# A helical minibinder against a Kiloniella Rap1a domain protein

One arginine stands out on a largely nonpolar, mostly helical surface. That surface belongs to our target, a Rap1a immunity protein domain-containing protein from Kiloniella, and our sequence may cover just one domain of it.

Here is the target: MKYCIALIFVFFCSKAFSTEINNGNELYHACNTEQEDCDRHIQAVYDTLEYRELICPPRSVTSKEVRDILVKKLSENPKTRHKPSIELLMGWLLKLFPCQ

And here is the starting binder, 94 residues long: MKIQLTENLELESGIEEIDGKEYMVLTLRYLKTGEEKVFYATSGDNLEDYAKEAAEFYEEKSGEEIDLEDLAMAFMAAFVYFLIIVNAYEKANQ

Modelled complex:
């Protein structure tokens, strides 16, 4: 009885659109500790860019491959990780998957 | 969402709903004087023009040039953030 109410509140809180990931350091931390949050953040940016035809990935590219590449970019660029996560991800994805 | 473009130039993005449609509102603020320039968008079509206007605004106020590609990337990042929010609302209301 009491647990049902608590679960409902937790679901409402977790459905808030505001994310805890704002910069590359926070994203990199999430990718090392909270895999679901990492994947959700990266996939949101990737899917938005692809849907709007701003990037053109080959059909053979998998979500796991994209995530692994982007996490590697984060690890290799500690000096720029303070920038907004969306800006970093977008910049790398535009170079990886340009449209013709 | 806030993006520091230069030491004295800030871009702030927000969302405003007008008649059931979501608009991206971009506020460009020159921090030394508090002067602002505001842009409204529902699509990506005007972002390059907005970046050019932002560069002109900054040069007029500061006397310094700013990289147009950096401005365009910042405006596009704000727009991608806006689209993520809009797409989430659309899926929730299916």
């Amino acid at each position: 009885m009491k647990y049902c109410i608590a679960l409902i509140f937790v679901f409402f809180c977790s459905k808030a659109f505001s994310t805890e990931i704002n910069n590359g350091n926070e994203l990199y931390h999430a990718c090392n500790t909270e895999q679901e949050d990492c994947d959700r953040h990266i996939q949101a940016v990737y899917d938005t860019l692809e849907y709007r035809e701003l990037i053109c990935p080959p059909r053979s590219v998998t979500s796991k491959e994209v995530r692994d590449i982007l996490v590697k970019k984060l690890s290799e660029n500690p000096k720029t990780r303070h920038k907004p996560s969306i800006e970093l991800l977008m910049g790398w994805l535009l170079k990886l998957f340009p449209c013709q | 969402m806030k993006i520091q473009l230069t030491e004295n130039l800030e871009l702030e993005s927000g969302i405003e709903e007008i008649d059931g449609k979501e608009y991206m509102v971009l506020t460009l603020r020159y921090l030394k004087t508090g002067e602002e320039k505001v842009f409204y968008a529902t699509s990506g079509d005007n972002l390059e023009d907005y970046a050019k206007e932002a560069a002109e605004f900054y040069e007029e106020k500061s006397g310094e040039e700013i990289d147009l590609e950096d401005l365009a990337m910042a405006f596009m990042a704000a727009f991608v953030y806006f689209l993520i929010i809009v797409n989430a609302y659309e899926k929730a209301n299916q």

The structures and binding effects we discuss are plausible guesses from a structure prediction model, and none has been measured.

The binder presents its second helix to the target. Its Met73 and Met76 lie against the target's Met90, its Val80 and Tyr81 against Ile86, and its Leu83 against Thr48 and that arginine, Arg52. Further along, the binder's Ile84 meets the target's Phe17, Ala44 and Val45.

Each trial makes substitutions in the best design so far, and we carry them forward only if the result improves on it.

## Trial 1

We begin with E10T and A74S, which together are predicted to boost binding. Thr10, on the binder's second strand, makes no lasting contact. Ser74, on the second helix, brings a hydroxyl just within reach of the target's Glu87, where alanine had no steady partner. The binder also shifts: its Leu47 meets the target's Leu54, while its Asp70 comes close to the like-charged Glu87. We keep both substitutions, without knowing which matters.

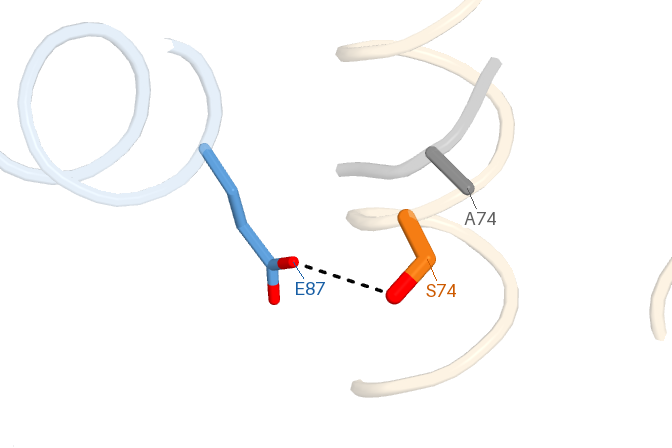
A74S near the target's Glu87, with the old binder laid onto the new pose, the old side chain gray, the new one orange and target residues blue. Dashes in these pictures mark polar contacts in a single prediction; only those that persist from model to model count as bonds in the text.

## Trial 2

E17Q, L47R, V80A and L83I bring a large predicted loss. The model cannot place this binder reliably, so we reason from the old contacts. Val80 sits against the target's Thr48, Leu49 and Ile86, and alanine probably leaves a gap there. Arg47 puts a charge where leucine met the target's Leu54, and Ile83 changes the shape offered to Thr48 and Arg52. Any of these could contribute.

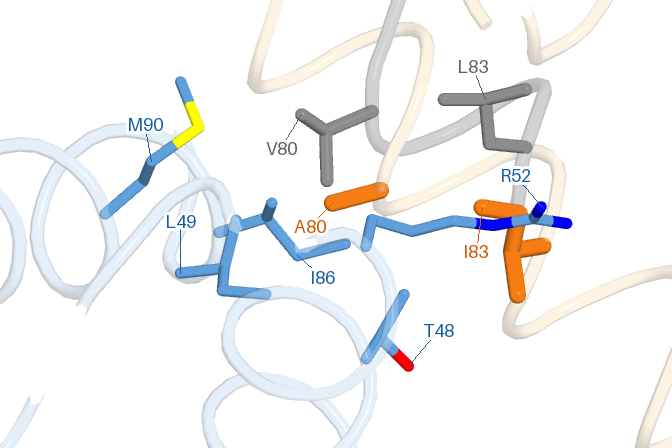
V80A and L83I with the target's Thr48, Leu49, Arg52, Ile86 and Met90.

## Trial 3

With E22P, G44I, V80I and Y81H, the modelled interface improves greatly. Ile80 keeps valine's partners and adds a carbon, plausibly filling the space better. His81 stays on the target's Ile86 but gives up tyrosine's contact with Phe17. In a binder loop, Ile44 reaches the target's Leu54, which glycine did not, while Pro22 has no steady contact.

The pose moves as well. The binder's Met1 and Ile3 now rest on the target's Pro84, Leu47 leaves Leu54, and Asp70 eases away from Glu87. In this design, Ser74 hydrogen-bonds to Glu87. All four substitutions go forward and share the credit.

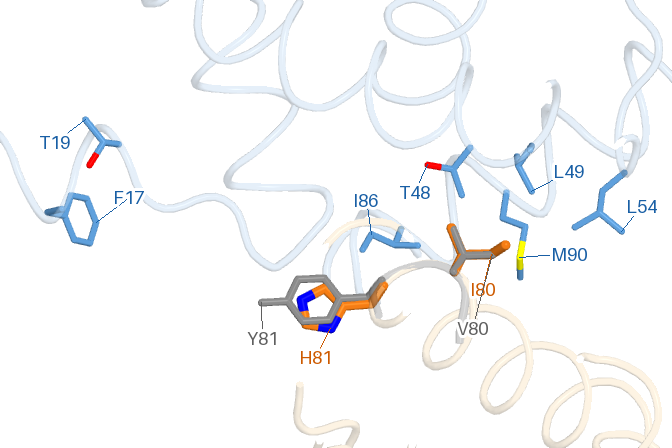
V80I and Y81H among the target's Phe17, Thr48, Leu49, Ile86 and Met90.

## Trial 4

The combination of I3L, D70F, L83F and I84M is computed to be strongly unfavorable. No trustworthy complex emerges. All four new side chains are hydrophobic, so greasiness alone is not enough. Perhaps a ring fits poorly where Leu83 met the target's Thr48 and Arg52, or flexible methionine cannot match Ile84 against Ala44 and Val45.

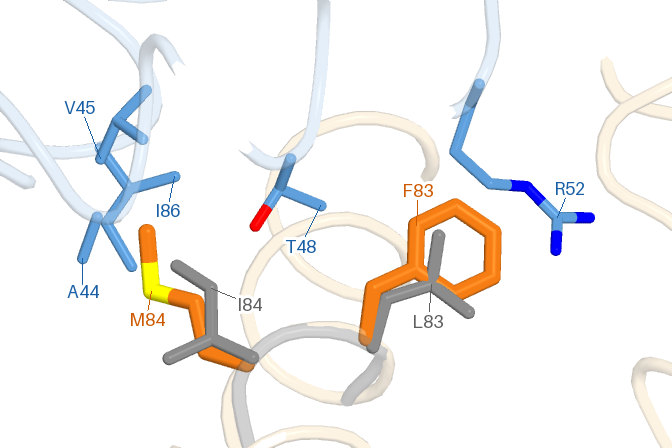
I84M and L83F laid onto the earlier pose, beside the target's Ala44, Val45, Thr48 and Arg52.

## Trial 5

Next come I3V, S74R, L83V and I84S, predicted to diminish binding sharply. The binder's placement becomes uncertain. Three nonpolar contact residues shrink at once, with position 84 also turning polar, which probably costs packing. Arg74 could in principle pair with the target's Glu87, but we see no sign of a rescue.

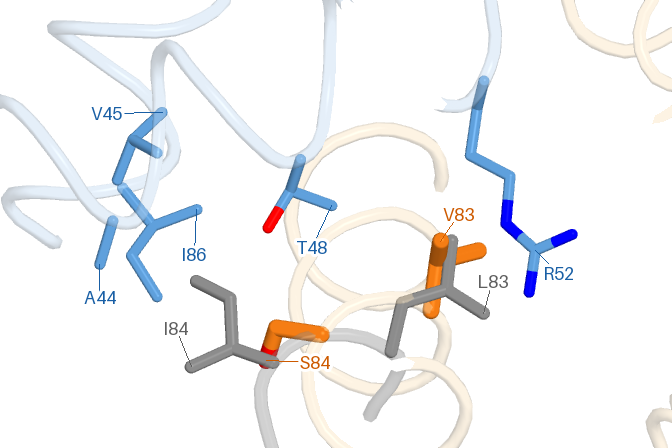
I84S and L83V facing the target's Ala44, Val45, Thr48 and Arg52.

## Trial 6

Under M1F and H81F, the modelled interface deteriorates badly. Phe81 does reach further than histidine, adding the target's Cys13 and Phe17 to Ile86, and the binder's Asn87 gains a hydrogen bond to Arg52. But Phe1 gives up the target's Pro84 and only grazes Ile86, while Met73 loses Leu94 and Ile80 loses Thr48. The new contacts apparently fail to repay the established ones.

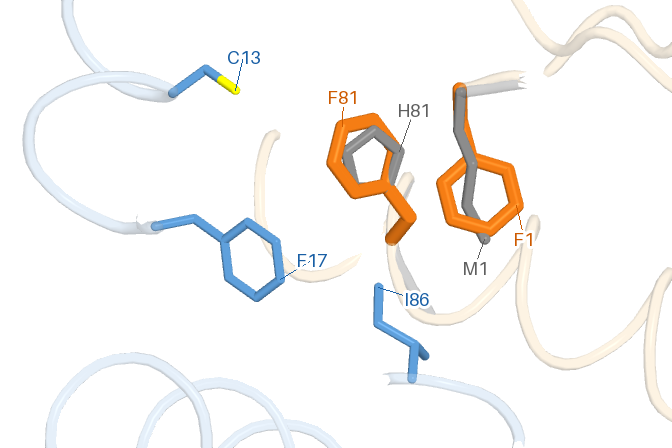
H81F and M1F with the target's Cys13, Phe17 and Ile86, the old binder laid onto the new pose.

## Trial 7

M1E and L83R give a steep predicted loss. Neither new residue holds a contact. Arginine replaces a leucine that lay against the target's own Arg52, so repulsion may add to the lost packing. The binder slides, and its Glu48 forms a salt bridge with Arg52 as its Ile44 meets Tyr51 and Arg52. Meanwhile, it loses the Ser74 hydrogen bond and its contacts from Ile3 to Pro84 and from Met73 to Leu94.

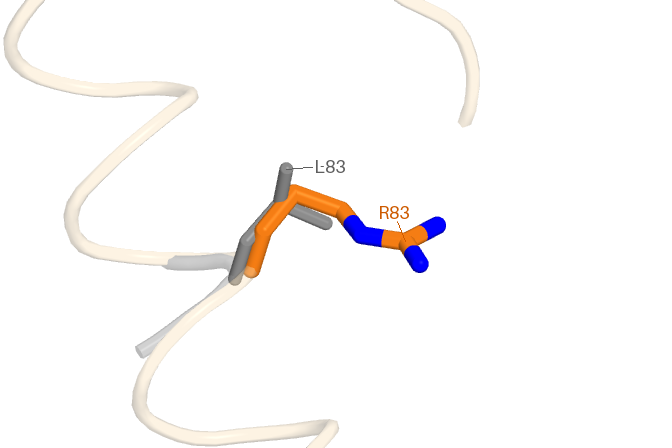
L83R with the old binder laid onto the new pose and no target residue close enough to draw.

## Trial 8

Pairing S74R with L83Y is predicted to diminish binding severely. We get no dependable pose. Both side chains are much larger than those they replace, and they may crowd places where serine bonded to the target's Glu87 and leucine fitted against Thr48 and Arg52.

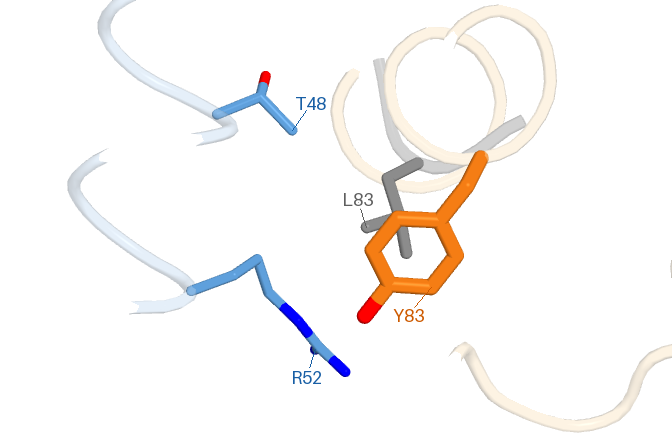
L83Y laid onto the earlier pose, next to the target's Thr48 and Arg52.

## Trial 9

Now we try I80V and I84L, and the computed effect is very unfavorable. The model cannot settle on a binding mode, although the chemistry hardly changes. Position 80 loses one carbon, and position 84 merely moves its branch. Since valine served at 80 earlier, we may suspect that the target's Ala44 and Val45 favor isoleucine's particular shape.

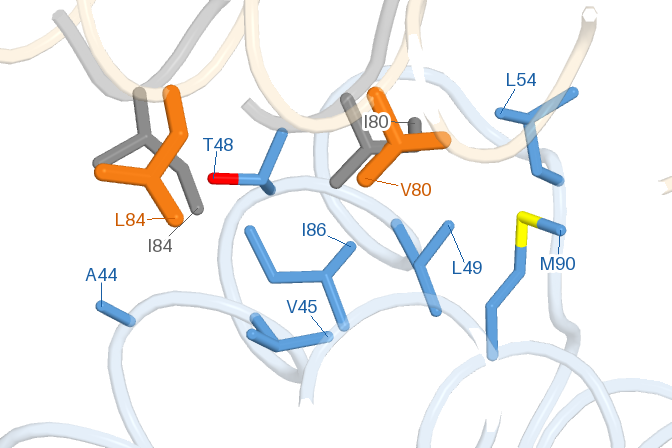
I80V and I84L with the target's Ala44, Val45, Thr48, Leu49 and Ile86.

## Trial 10

For M1Y, M73E, A77K and L83F, we see a large predicted loss. Glu73 still meets the target's Met90 but loses methionine's contacts with Gly91 and Leu94, as we might expect of a charge on a nonpolar patch. Lys77 lies on Met90, whereas alanine tucked against Ile86 and Glu87. Tyr1 and Phe83 only brush the target. The binder shifts, Ile80 leaves Leu49, and the Ser74 hydrogen bond disappears.

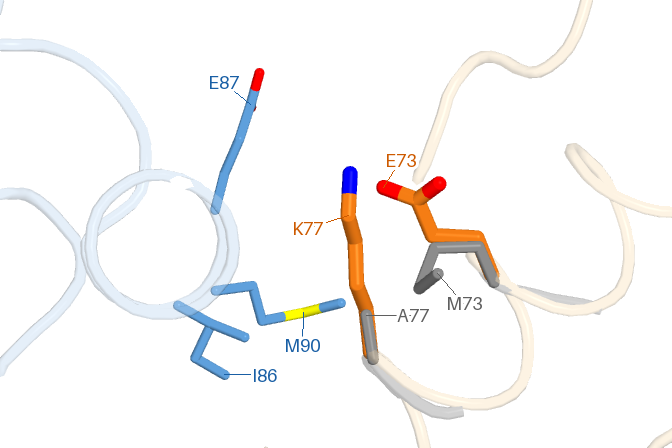
A77K and M73E near the target's Ile86, Glu87 and Met90, the old binder laid onto the new pose.

## Trial 11

D70S, S74D, I80L and I84V make the modelled interface deteriorate drastically. No convincing arrangement remains to inspect. Ser70 removes a negative charge near the target's Glu87, but Asp74 puts one right where the hydrogen bond was. Both isoleucines also change shape, so repulsion and poorer packing are each plausible.

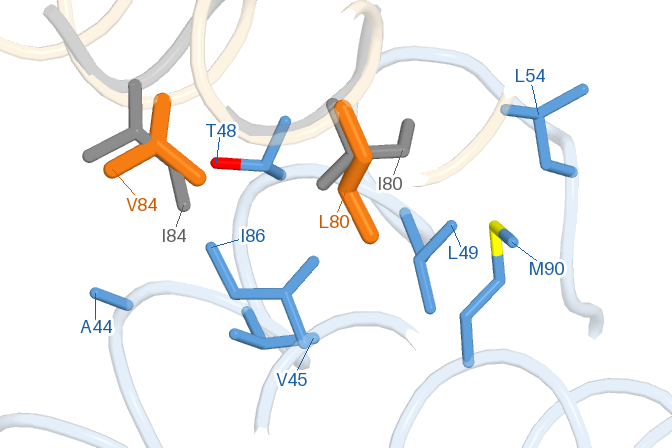
I80L and I84V beside the target's Ala44, Val45, Thr48, Leu49 and Ile86.

## Trial 12

Together, I3V, S74D, A77I and I80L are computed to be highly unfavorable. The docking is unresolved. Ile84 is intact this time, so preserving it is not sufficient. Asp74 and Leu80 recur as suspects, and Ile77 may be too bulky where alanine sits close against the target's Ile86 and Glu87.

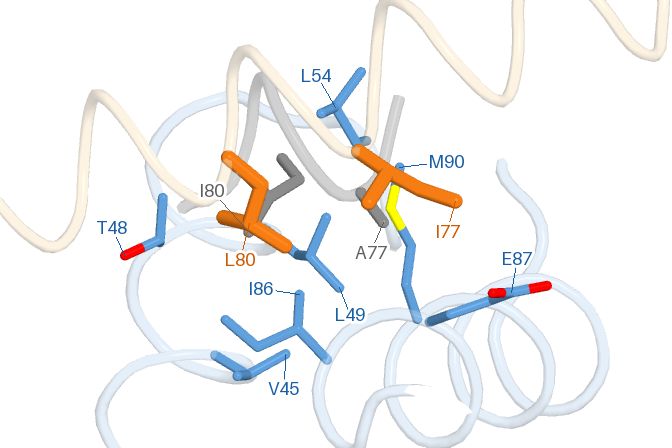
I80L and A77I with the target's Thr48, Leu49, Ile86, Glu87 and Met90.

## Trial 13

I80V and H81Y restore two starting residues and are predicted to diminish binding. Val80 touches the target's Ile86 and Met90 but lacks isoleucine's reach to Thr48 and Leu49. Tyr81, like histidine, rests on Ile86. This suggests that the Ile80 and His81 pair contributed to the gain in trial 3. The loss is also milder than in trial 9, which shared I80V, and that adds to our suspicion of I84L.

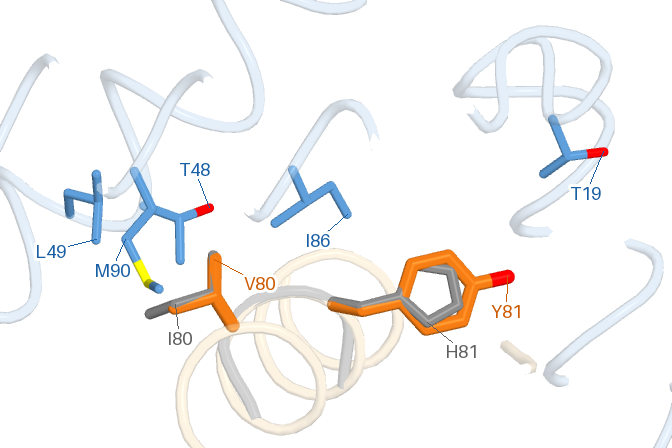
I80V and H81Y near the target's Thr48, Leu49, Ile86 and Met90, the old binder laid onto the new pose.

## Trial 14

A heavy predicted loss follows I80K and H81W. The model offers no credible position for the binder. Lysine would bury a charge among the target's Thr48, Leu49 and Ile86, and tryptophan may need more room than histidine's spot on Ile86 allows.

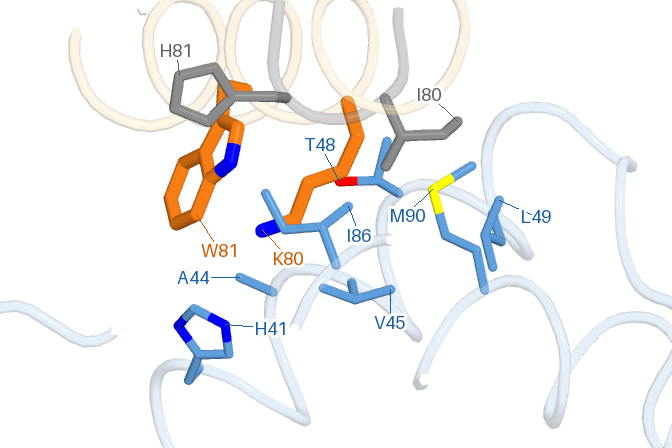
I80K and H81W among the target's Val45, Thr48, Leu49, Ile86 and Met90.

## Trial 15

Y23W, V38I, F39W and E59K yield a predicted gain. The first three lie on the binder's strands and the fourth on its first helix. None touches the target steadily before or after, so the contacts do not explain this result. An effect on the binder's own fold is possible. We carry all four forward.

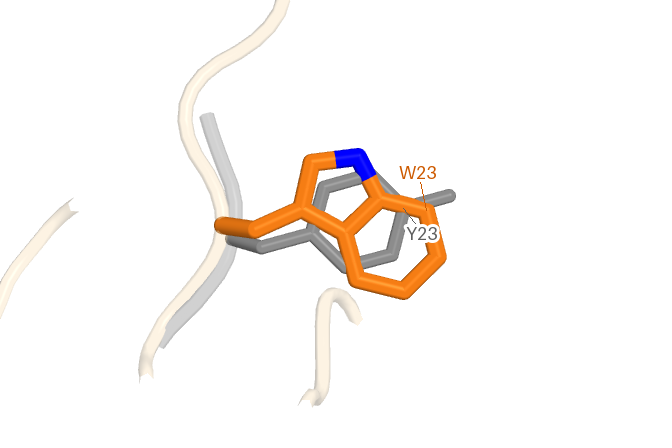
Y23W with the old binder laid onto the new pose and no target residue near enough to show.

## Trial 16

With I3K and A88Y, the modelled interface deteriorates sharply. Lys3 keeps isoleucine's contact with the target's Pro84 and adds a salt bridge to Glu87. Tyr88 rests on the target's Ala16, whereas alanine skimmed Phe12 and Cys13. However, Ser74 loses its bond to Glu87, and Ala77 comes off Ile86. Lysine may be competing for the glutamate, or tyrosine may be nudging the helix.

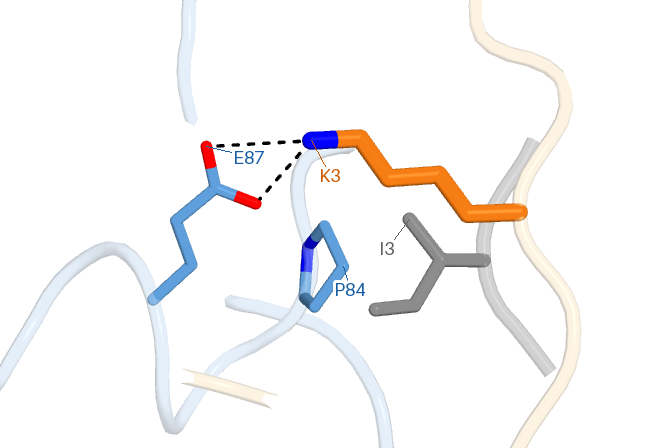
I3K beside the target's Pro84 and Glu87.

## Trial 17

I3K, Y50Q, K61E and A77S are predicted to diminish binding greatly. Lys3 forms the same salt bridge, this time without packing on the target's Pro84. Ser77 only skims the surface that alanine fitted against, and positions 50 and 61 have no steady contact. The pose shifts, taking Met73 off Leu94 and Ile80 off Leu49. Both Lys3 variants lose the Ser74 hydrogen bond, which fits competition for Glu87 without proving it.

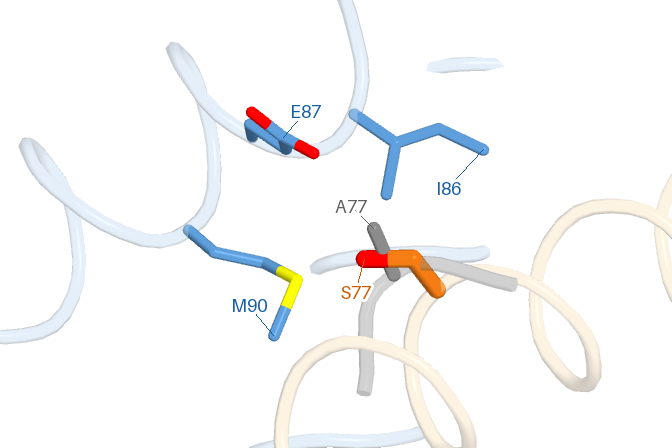
A77S with the target's Ile86, Glu87 and Met90.

## What this target wants

The best design overall comes from trial 15: MKIQLTENLTLESGIEEIDGKPWMVLTLRYLKTGEEKIWYATSIDNLEDYAKEAAEFYKEKSGEEIDLEDLAMSFMAAFIHFLIIVNAYEKANQ

It carries E10T, E22P, Y23W, V38I, F39W, G44I, E59K, A74S, V80I and Y81H. Its predicted binding is far better than the starting design's, and its interface is modelled with confidence.

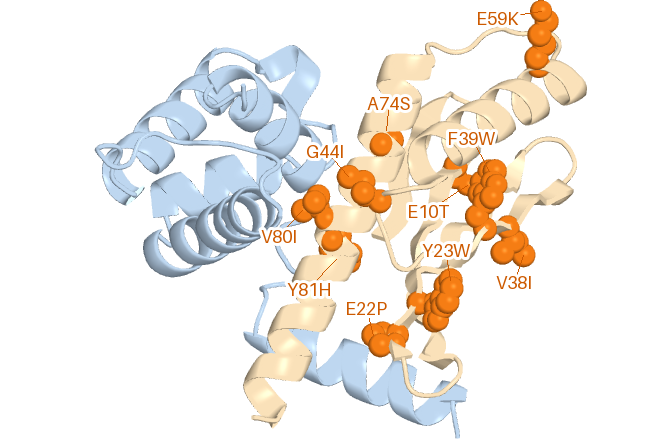
The whole final complex, with the target pale blue, the binder pale orange and side chains that differ from the start as orange spheres.

The predictions favor a closely fitted, mostly nonpolar face on the binder's second helix. At its center, they prefer Ile80 against the target's Thr48, Leu49 and Ile86, Leu83 against Thr48 and Arg52, and Ile84 against Phe17, Ala44, Val45 and Thr48. Small Ala77 and the modest ring of His81 flank the target's Ile86.

Toward one end, the binder's Met73 and Met76 cover the target's Met90, with Met73 also reaching Leu94. Ser74 offers a small, neutral hydrogen bond partner to Glu87, and the nearby strand lays nonpolar Ile3 on Pro84. Toward the other end, the binder's Ile85, Tyr89 and Ala92 meet the target's Phe9, Cys13 and Phe12, though these binder positions are never varied.

Because substitutions always come in groups, the individual preferences remain inferences. Still, the predictions argue against charges at binder positions 3, 73, 74, 77, 80 and 83, and against extra bulk at 77 or 83. They disfavor even similar-looking replacements for Leu83 and Ile84, as well as new salt bridges that come at the expense of the existing fit.